The target is a type II toxin-antitoxin system PemK/MazF family toxin from Nitrobacteraceae.

Target sequence: MRAGDYVRCNFPFREVAGPGPSAHIVICIGTGRVADRAYAVVVYTSSRVSFEGSRRPRQQLYVDQPQAGLLGQKKPFVIDASRVARLPINRDYFPDLRDGSVPTRGQDPRCARAVVDRIRDLIAEGFVVVPVDLTTPPKSSG

Starting binder sequence: MTEIQKKVKEELRNFADSLFKKAEREAKEKGGDEDEFFFLFLALYAENKEKYRELLKKYQKEFAKKQ

This is the structural model for those sequences.
């Protein structure tokens, strides 16, 4: 898994610790290791595209229909740059993980870079971005 | 925009830019690539959450008074 990969992920809900109840497509924007465990930084995507007016939420990056089509999607979608998680690369969070590799649903490195730049700008402009960060090991499994 | 509002906005921008620059340096020292850079940025951002909250409160106070 590398930046630009679209993968299925049990992306956590804000109010629930741990993997979400169903898989969603996310875009990877980075990877790293903490204490010899591999982690990915992923950002939530949604098929709920607002068609209202000129006020698209500034945390959303719009993927239009031609670009979505290159990824095998029939409709446009958004990337929510405010929904960021650092997750262990394991089957709890990446259900398609096989032989140390997570199959991609598409690749768009330029989009991953745009998401990174958007997150920086959101933080710099006072938009609250609170990542779900699971790289701090739980001291005891509860 | 008032002088206070300009200063608060600049402080918030400097906070974000300084973390980016620090992540760049750490990734370069490790010989890391672009994937490692952003991973380190998020770690630094999380470690500095209290300072960000202080700046954000200051920003919200100054900009919420007069819209």
């Amino acid at each position: 898994m590398r930046a630009g990969d679209y993968v299925r992920c049990n992306f956590p809900f804000r109010e629930v610790a741990g993997p979400g109840p169903s898989a969603h497509i996310v875009i990877c924007i980075g990877t790293g290791r903490v204490a010899d465990r591999a982690y990915a930084v992923v950002v939530y995507t949604s098929s709920r595209v607002s068609f209202e007016g000129s006020r698209r939420p500034r945390q959303q990056l719009y993927v239009d229909q031609p670009q979505a089509g290159l990824l095998g999607q029939k409709k446009p979608f958004v990337i929510d740059a405010s929904r960021v998680a650092r997750l262990p690369i394991n089957r709890d969070y990446f259900p398609d993980l096989r032989d140390g590799s997570v199959p991609t649903r598409g690749q768009d490195p330029r989009c991953a870079r745009a998401v990174v730049d958007r997150i920086r700008d959101l933080i710099a402009e006072g938009f609250v971005v609170v990542p779900v960060d699971l790289t701090t090991p739980p001291k005891s499994s509860g | 925009m008032t002088e206070i509002q300009k200063k608060v906005k600049e402080e918030l921008r400097n906070f974000a830019d300084s973390l980016f620059k620090k992540a760049e340096r750490e990734a370069k020292e490790k010989g890391g690539d672009e994937d490692e850079f952003f991973f380190l940025f998020l770690a630094l951002y999380a470690e500095n959450k209290e300072k960000y909250r202080e700046l954000l409160k200051k920003y919200q106070k100054e900009f919420a008074k007069k819209q």

The site combines a target helix, running from A112 to E125, with strands that carry I29 to V34, Y39, V41 and V84 to R86. A loop beginning at G126 follows the helix. The binder, a 67-residue minibinder, meets this surface with two helices. The first lies against the target helix, while the second reaches across the strands, the helix and the loop. All structures and contacts here are computed, and changes in binding come from a model's assessment of each predicted interface, not from experiment. Each mutant is built on the current lead and compared with it, beginning with the starting binder.

F15K is predicted to be severely damaging. In the current lead, F15 on the binder's first helix rests against target I123. The lysine mutant cannot be placed on the target with confidence, so its contacts are unknown. A plausible reading is that a flexible, charged side chain is a poor substitute for an aromatic ring beside isoleucine, although the ring may also help hold the binder's helices together.

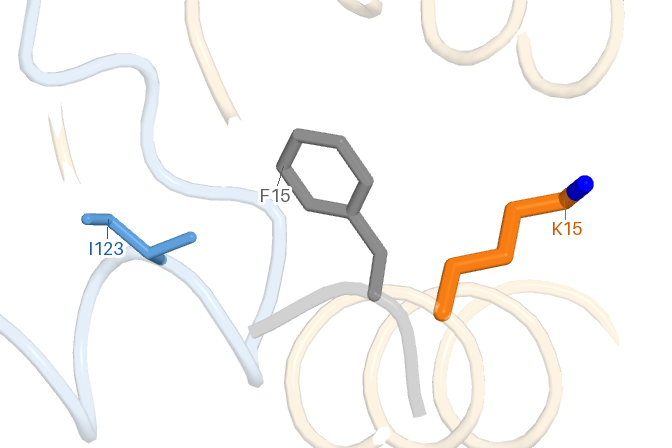
F15K beside target I123, with the old side chain in gray, the new one in orange and the target in blue. The close-ups each come from a single predicted structure, whose polar contacts are dashed; the description keeps to bonds found in a majority of the models.

K49H is predicted to be tolerated, with essentially no change. K49, on the second helix, has no consistent partner on the target, and histidine only grazes target V129 and P131. Elsewhere, binder L12 loses contact with target A124, and binder F39 loses a backbone hydrogen bond to target R86. These shifts add up to no apparent benefit, and the lysine stays.

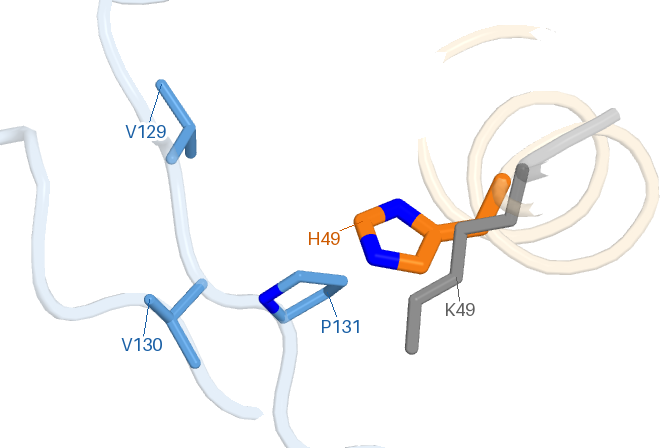
K49H with the target loop residues V129, V130 and P131.

For A43F, the prediction is a damaging change. The alanine, also on the second helix, makes only glancing contact with target R86. With phenylalanine there, the model finds no reliable arrangement of the complex. The position may lack room for a ring, but there are no dependable contacts to confirm this, and A43 is retained.

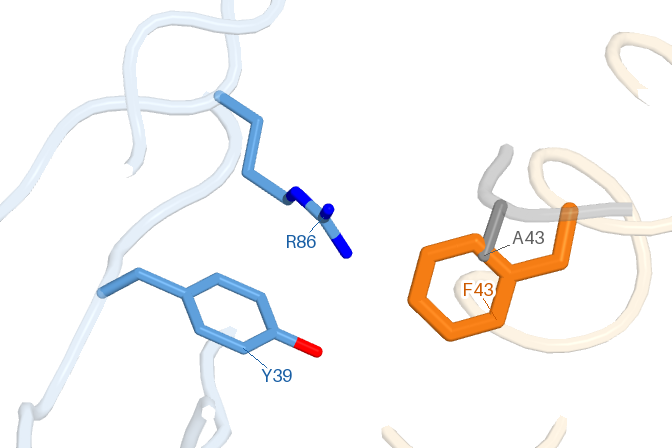
A43F near target Y39 and R86.

One position earlier, L42F is predicted to be advantageous. Leucine lies against target V41. Phenylalanine keeps that contact and also reaches target V84, A85, R86 and P131, spanning the strands and the loop. The larger ring appears to cover a mostly nonpolar patch that leucine leaves open, which would outweigh the loss of the backbone hydrogen bond between binder F39 and target R86. This mutant becomes the current lead.

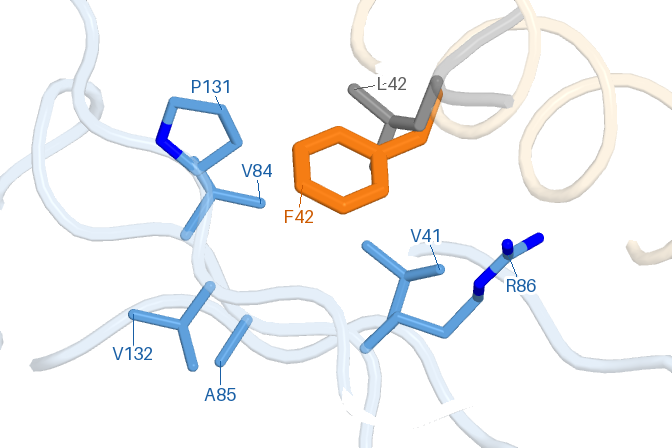
L42F among target V41, V84, A85, R86, P131 and V132.

D35S is also predicted to be advantageous. Near the start of the second helix, D35 sits against target R2 and hydrogen bonds to the backbone of target A3. Serine gives up the R2 contact but keeps the bond to A3, and the binder's main chain at this position now hydrogen bonds to the main chain of target T31. Binder F39 also picks up target G30. A small, neutral polar residue probably lets this end of the helix settle closer to the strand. S35 joins F42 in the current lead.

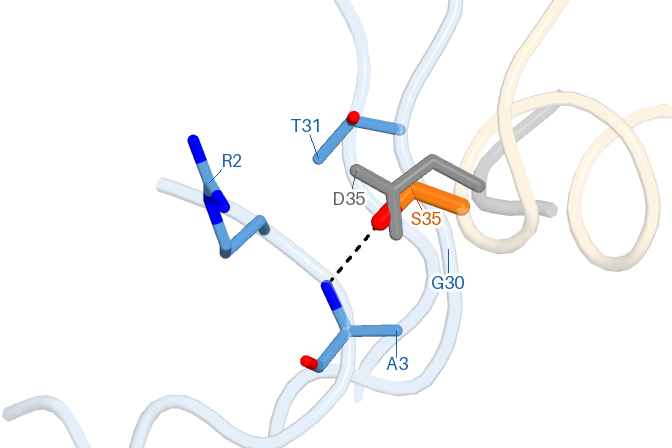
D35S with target R2, A3, G30 and T31.

Next door, E34L is predicted to be damaging. Binder E34 forms a salt bridge with target R113, near the start of the target helix, whereas leucine hardly reaches that arginine. The likely cost is the loss of a charge pair with almost no nonpolar contact in exchange. The glutamate is kept.

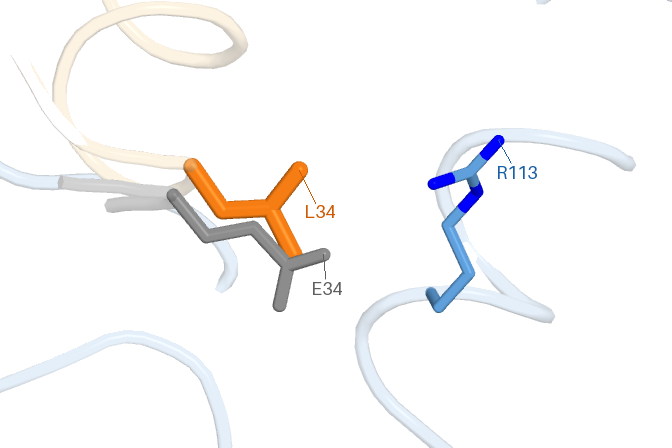
E34L opposite target R113.

The conservative mutation L12V is predicted to be damaging as well. Both side chains contact target A124 from the first helix. In the mutant, binder F41 trades target R120 for I123, binder Y52 gains a hydrogen bond to the backbone of target I123, and binder F39 loses target G30. This mixture does not clearly explain the result. Valine is shorter and less suited to a helix than leucine, and either property could matter. L12 stays.

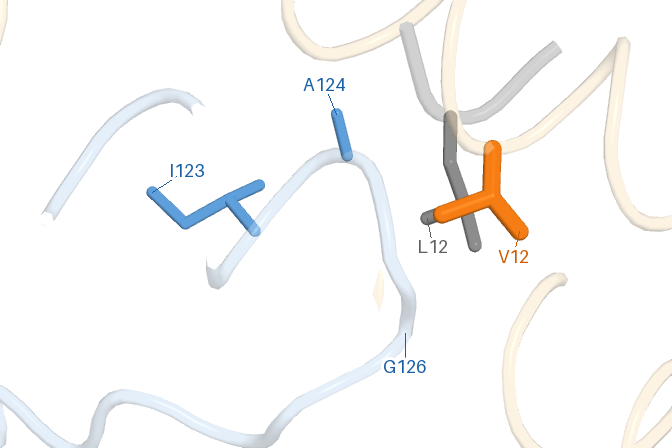
L12V near target I123, A124 and G126.

S35H is predicted to be strongly damaging. Histidine lies against target R2 and A3 but loses both of the hydrogen bonds seen with serine, to the backbones of target A3 and T31. Binder F39 loses target G30 too, and a new salt bridge between binder R53 and target E15 does not make up the difference. Across aspartate, serine and histidine, the smallest residue fares best and the largest worst, suggesting that bulk here holds the binder away from the strand. The current lead keeps its serine.

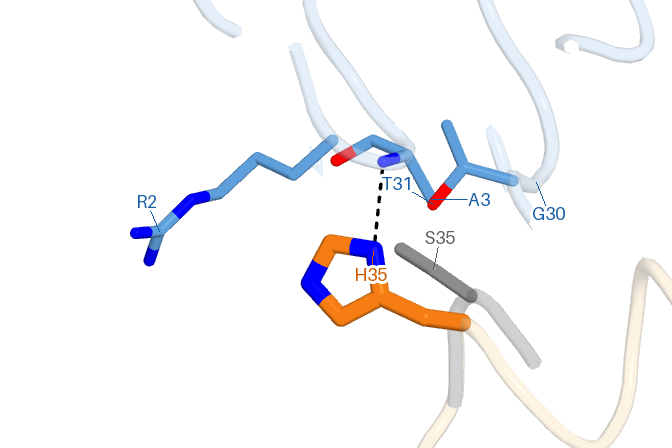
S35H with target R2, A3, G30 and T31.

With F20R, the change is predicted to be highly damaging. In the current lead, F20 on the first helix lies against target R120. The new arginine still touches R120, but it brings two positive charges close together. Repulsion may contribute, as may the loss of an aromatic face, which can pack well against an arginine side chain. The mutation is not adopted.

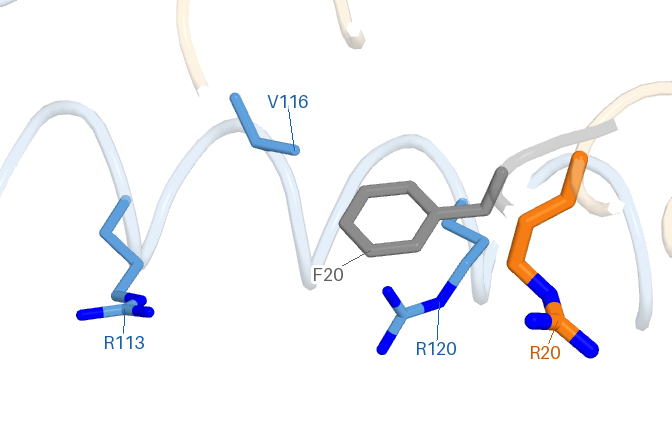
F20R facing target R113, V116 and R120.

F20E puts the opposite charge at that position and is likewise predicted to be very damaging. Glutamate keeps the contact with target R120 and forms a salt bridge with it, and binder A46 gains target D133. However, the first helix loses several contacts: binder L12 and R13 no longer touch target A124, and binder A16 no longer touches target I123. Repulsion therefore cannot be the whole explanation at position 20. The ring seems to help seat the helix in a way that a charge pair cannot, and it remains in place.

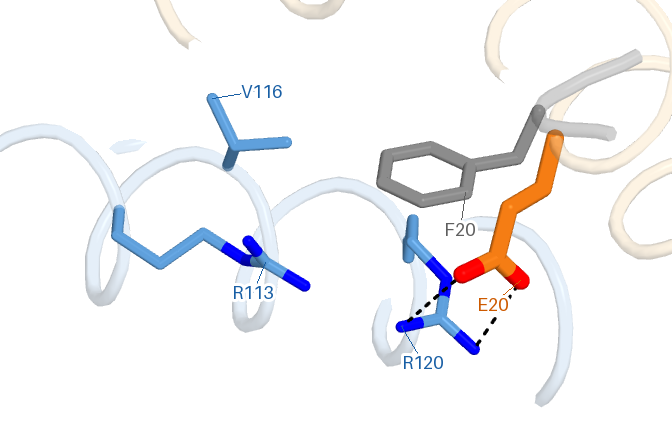
F20E facing target R113, V116 and R120.

F20V is predicted to be damaging, though less so than the two charged replacements. Valine still touches target R120, and binder F41 gains target I123, but binder A16 loses I123 and binder F38 loses target R113. Keeping the position nonpolar appears to limit the harm, while a small branched side chain probably cannot fill the space that phenylalanine occupies. The current lead is unchanged.

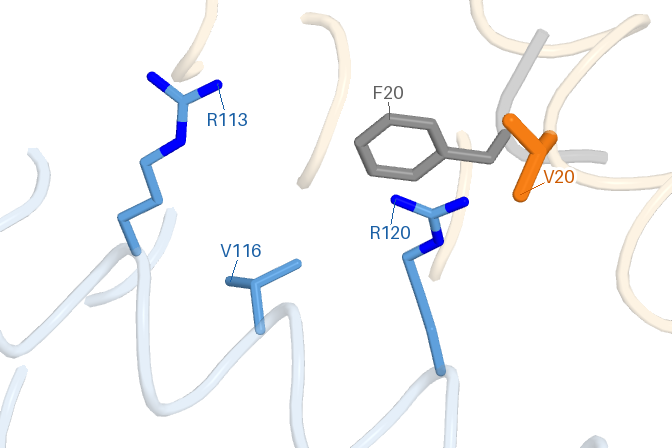
F20V facing target R113, V116 and R120.

On the second helix, F38H is predicted to be advantageous. Phenylalanine sits between the strand and the helix of the target, touching I29, R113 and V116. Histidine preserves all three contacts and adds a hydrogen bond to the backbone of I29. Contact with target G30 passes from binder F39 to S35. The likely gain is that a ring of similar shape now satisfies a main-chain polar group, which phenylalanine cannot do. H38 is carried forward with S35 and F42.

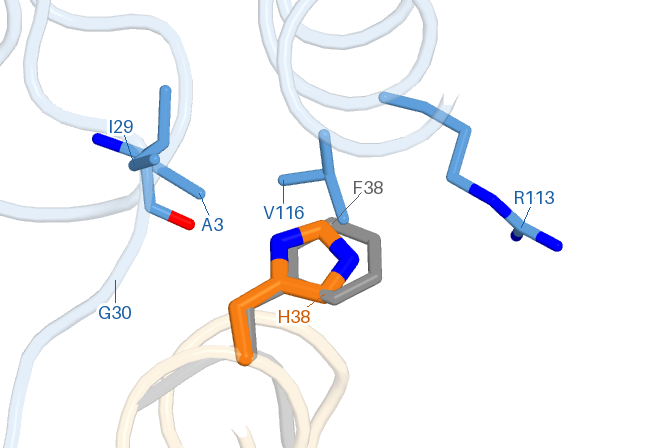
F38H among target A3, I29, G30, R113 and V116.

F20K, made on this current lead, is predicted to be heavily damaging. Like phenylalanine, lysine touches target R120. Binder E34 gains packing against target R113, while binder S35 loses its bond to the target A3 backbone, its contact with G30 and its main-chain pairing with T31, making a different hydrogen bond to the T31 backbone instead. Contact with R120 is evidently not enough, since all four replacements retain it. Together they suggest that position 20 needs a large nonpolar side chain and accommodates either charge poorly, so F20 stays.

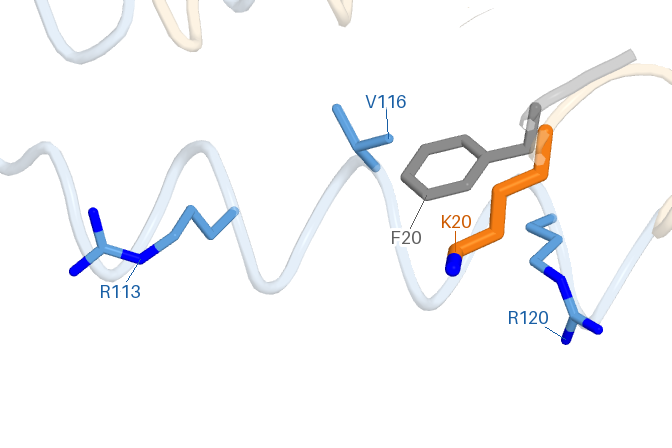
F20K facing target R113, V116 and R120.

Y45F is predicted to be advantageous. Tyrosine, midway along the second helix, lies against target I123 and P131 and hydrogen bonds to the backbone of target V129. Phenylalanine loses that bond but packs against all three residues, so the ring may fit this nonpolar surface better without its hydroxyl. Other contacts shift as well. Binder A16 gains target A124, and binder S35 gains a hydrogen bond to the target T31 backbone while losing its bond to A3 and its contact with G30. Binder F42 loses a contact with target I29, and binder R13 comes close to the like-charged target R120. The benefit may thus be partly a matter of overall fit. F45 enters the current lead.

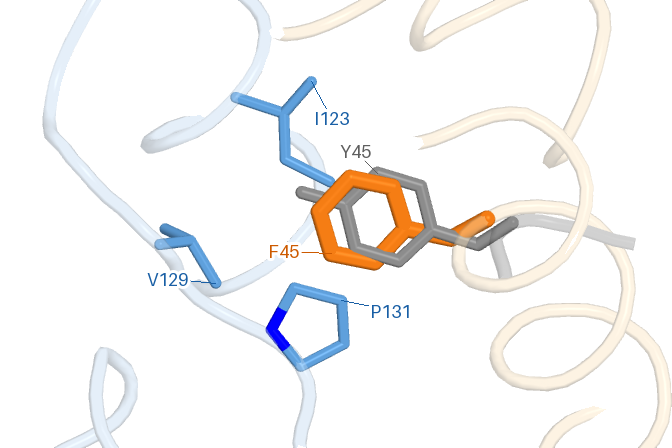
Y45F with target I123, V129 and P131.

K66L is predicted to be tolerated, leaving binding about the same. The position lies in the binder's C-terminal tail, where neither lysine nor leucine makes a lasting contact with the target. A nonpolar side chain presumably has nothing to pack against here, and K66 is retained.

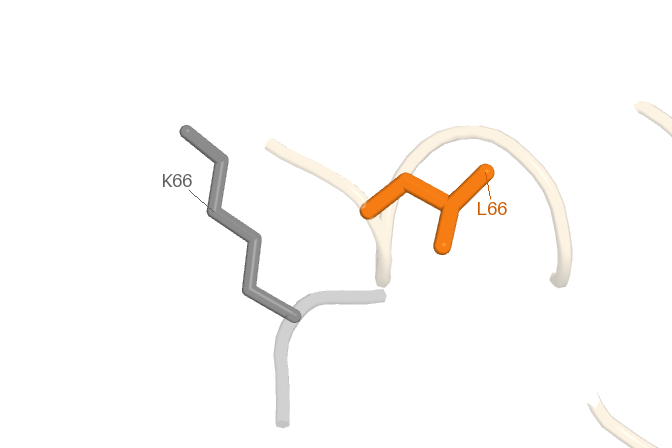
K66L, with the old binder laid onto the new pose and no target residue near enough to draw.

Q67N is predicted to be neutral. It shortens the amide side chain of the binder's terminal residue, and neither version engages the target consistently. With no interaction apparently gained or lost, the glutamine stays.

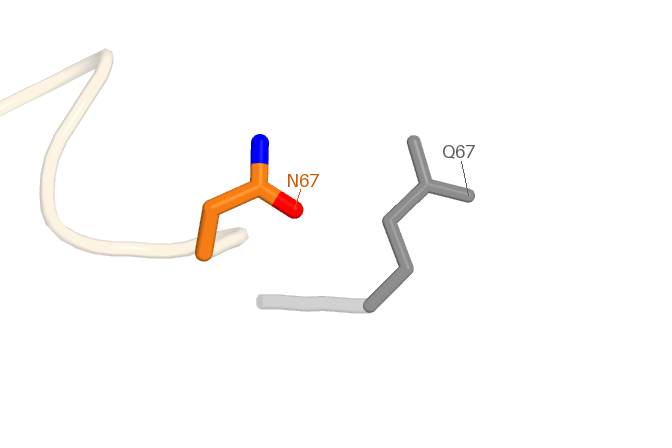
Q67N, with the old binder overlaid on the new pose and no target residue close enough to show.

The best design overall carries D35S/F38H/L42F/Y45F, all on the second helix. It is predicted to bind far better than the starting binder, and its interface is modelled with confidence.

Final binder sequence: MTEIQKKVKEELRNFADSLFKKAEREAKEKGGDESEFHFLFFALFAENKEKYRELLKKYQKEFAKKQ

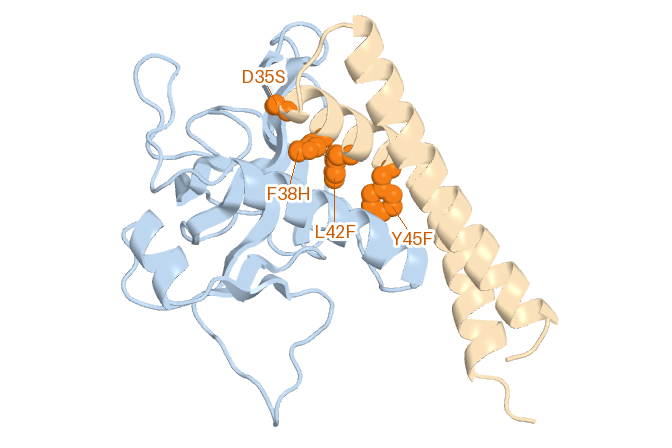
The whole final complex, with the target in pale blue, the binder in pale orange and the side chains that differ from the start as orange spheres.

Against this target, the predictions favor a run of aromatic side chains along the binder's second helix. Phenylalanine suits position 42, over target V41, V84 to R86 and P131, and position 45, against target I123, V129 and P131. Binder F39 covers the target strands around T31, Y39 and R86, F41 meets target V116 and R120, and Y52 and L56 contact the target loop, although none of these four is tested by mutation. Polar groups are favored where the target's strand exposes its backbone: a histidine at 38 for target I29 and a small serine at 35 for target T31. Position 34 is best left as glutamate, paired with target R113.

On the first helix, the predictions favor keeping L12 against target A124, F15 against target I123 and F20 against target R120. Binder R13 and D17 supply untested salt bridges to target D121 and R120. The changes to avoid are lysine at 15, a charged or small residue at 20, valine at 12, leucine at 34, and bulky rings at 35 or 43. The substitutions tried at 49, 66 and 67 offer no predicted gain. Hydrogen bonds and salt bridges appear most useful here when they preserve the surrounding packing, as with H38, and are no substitute for a well-fitted ring.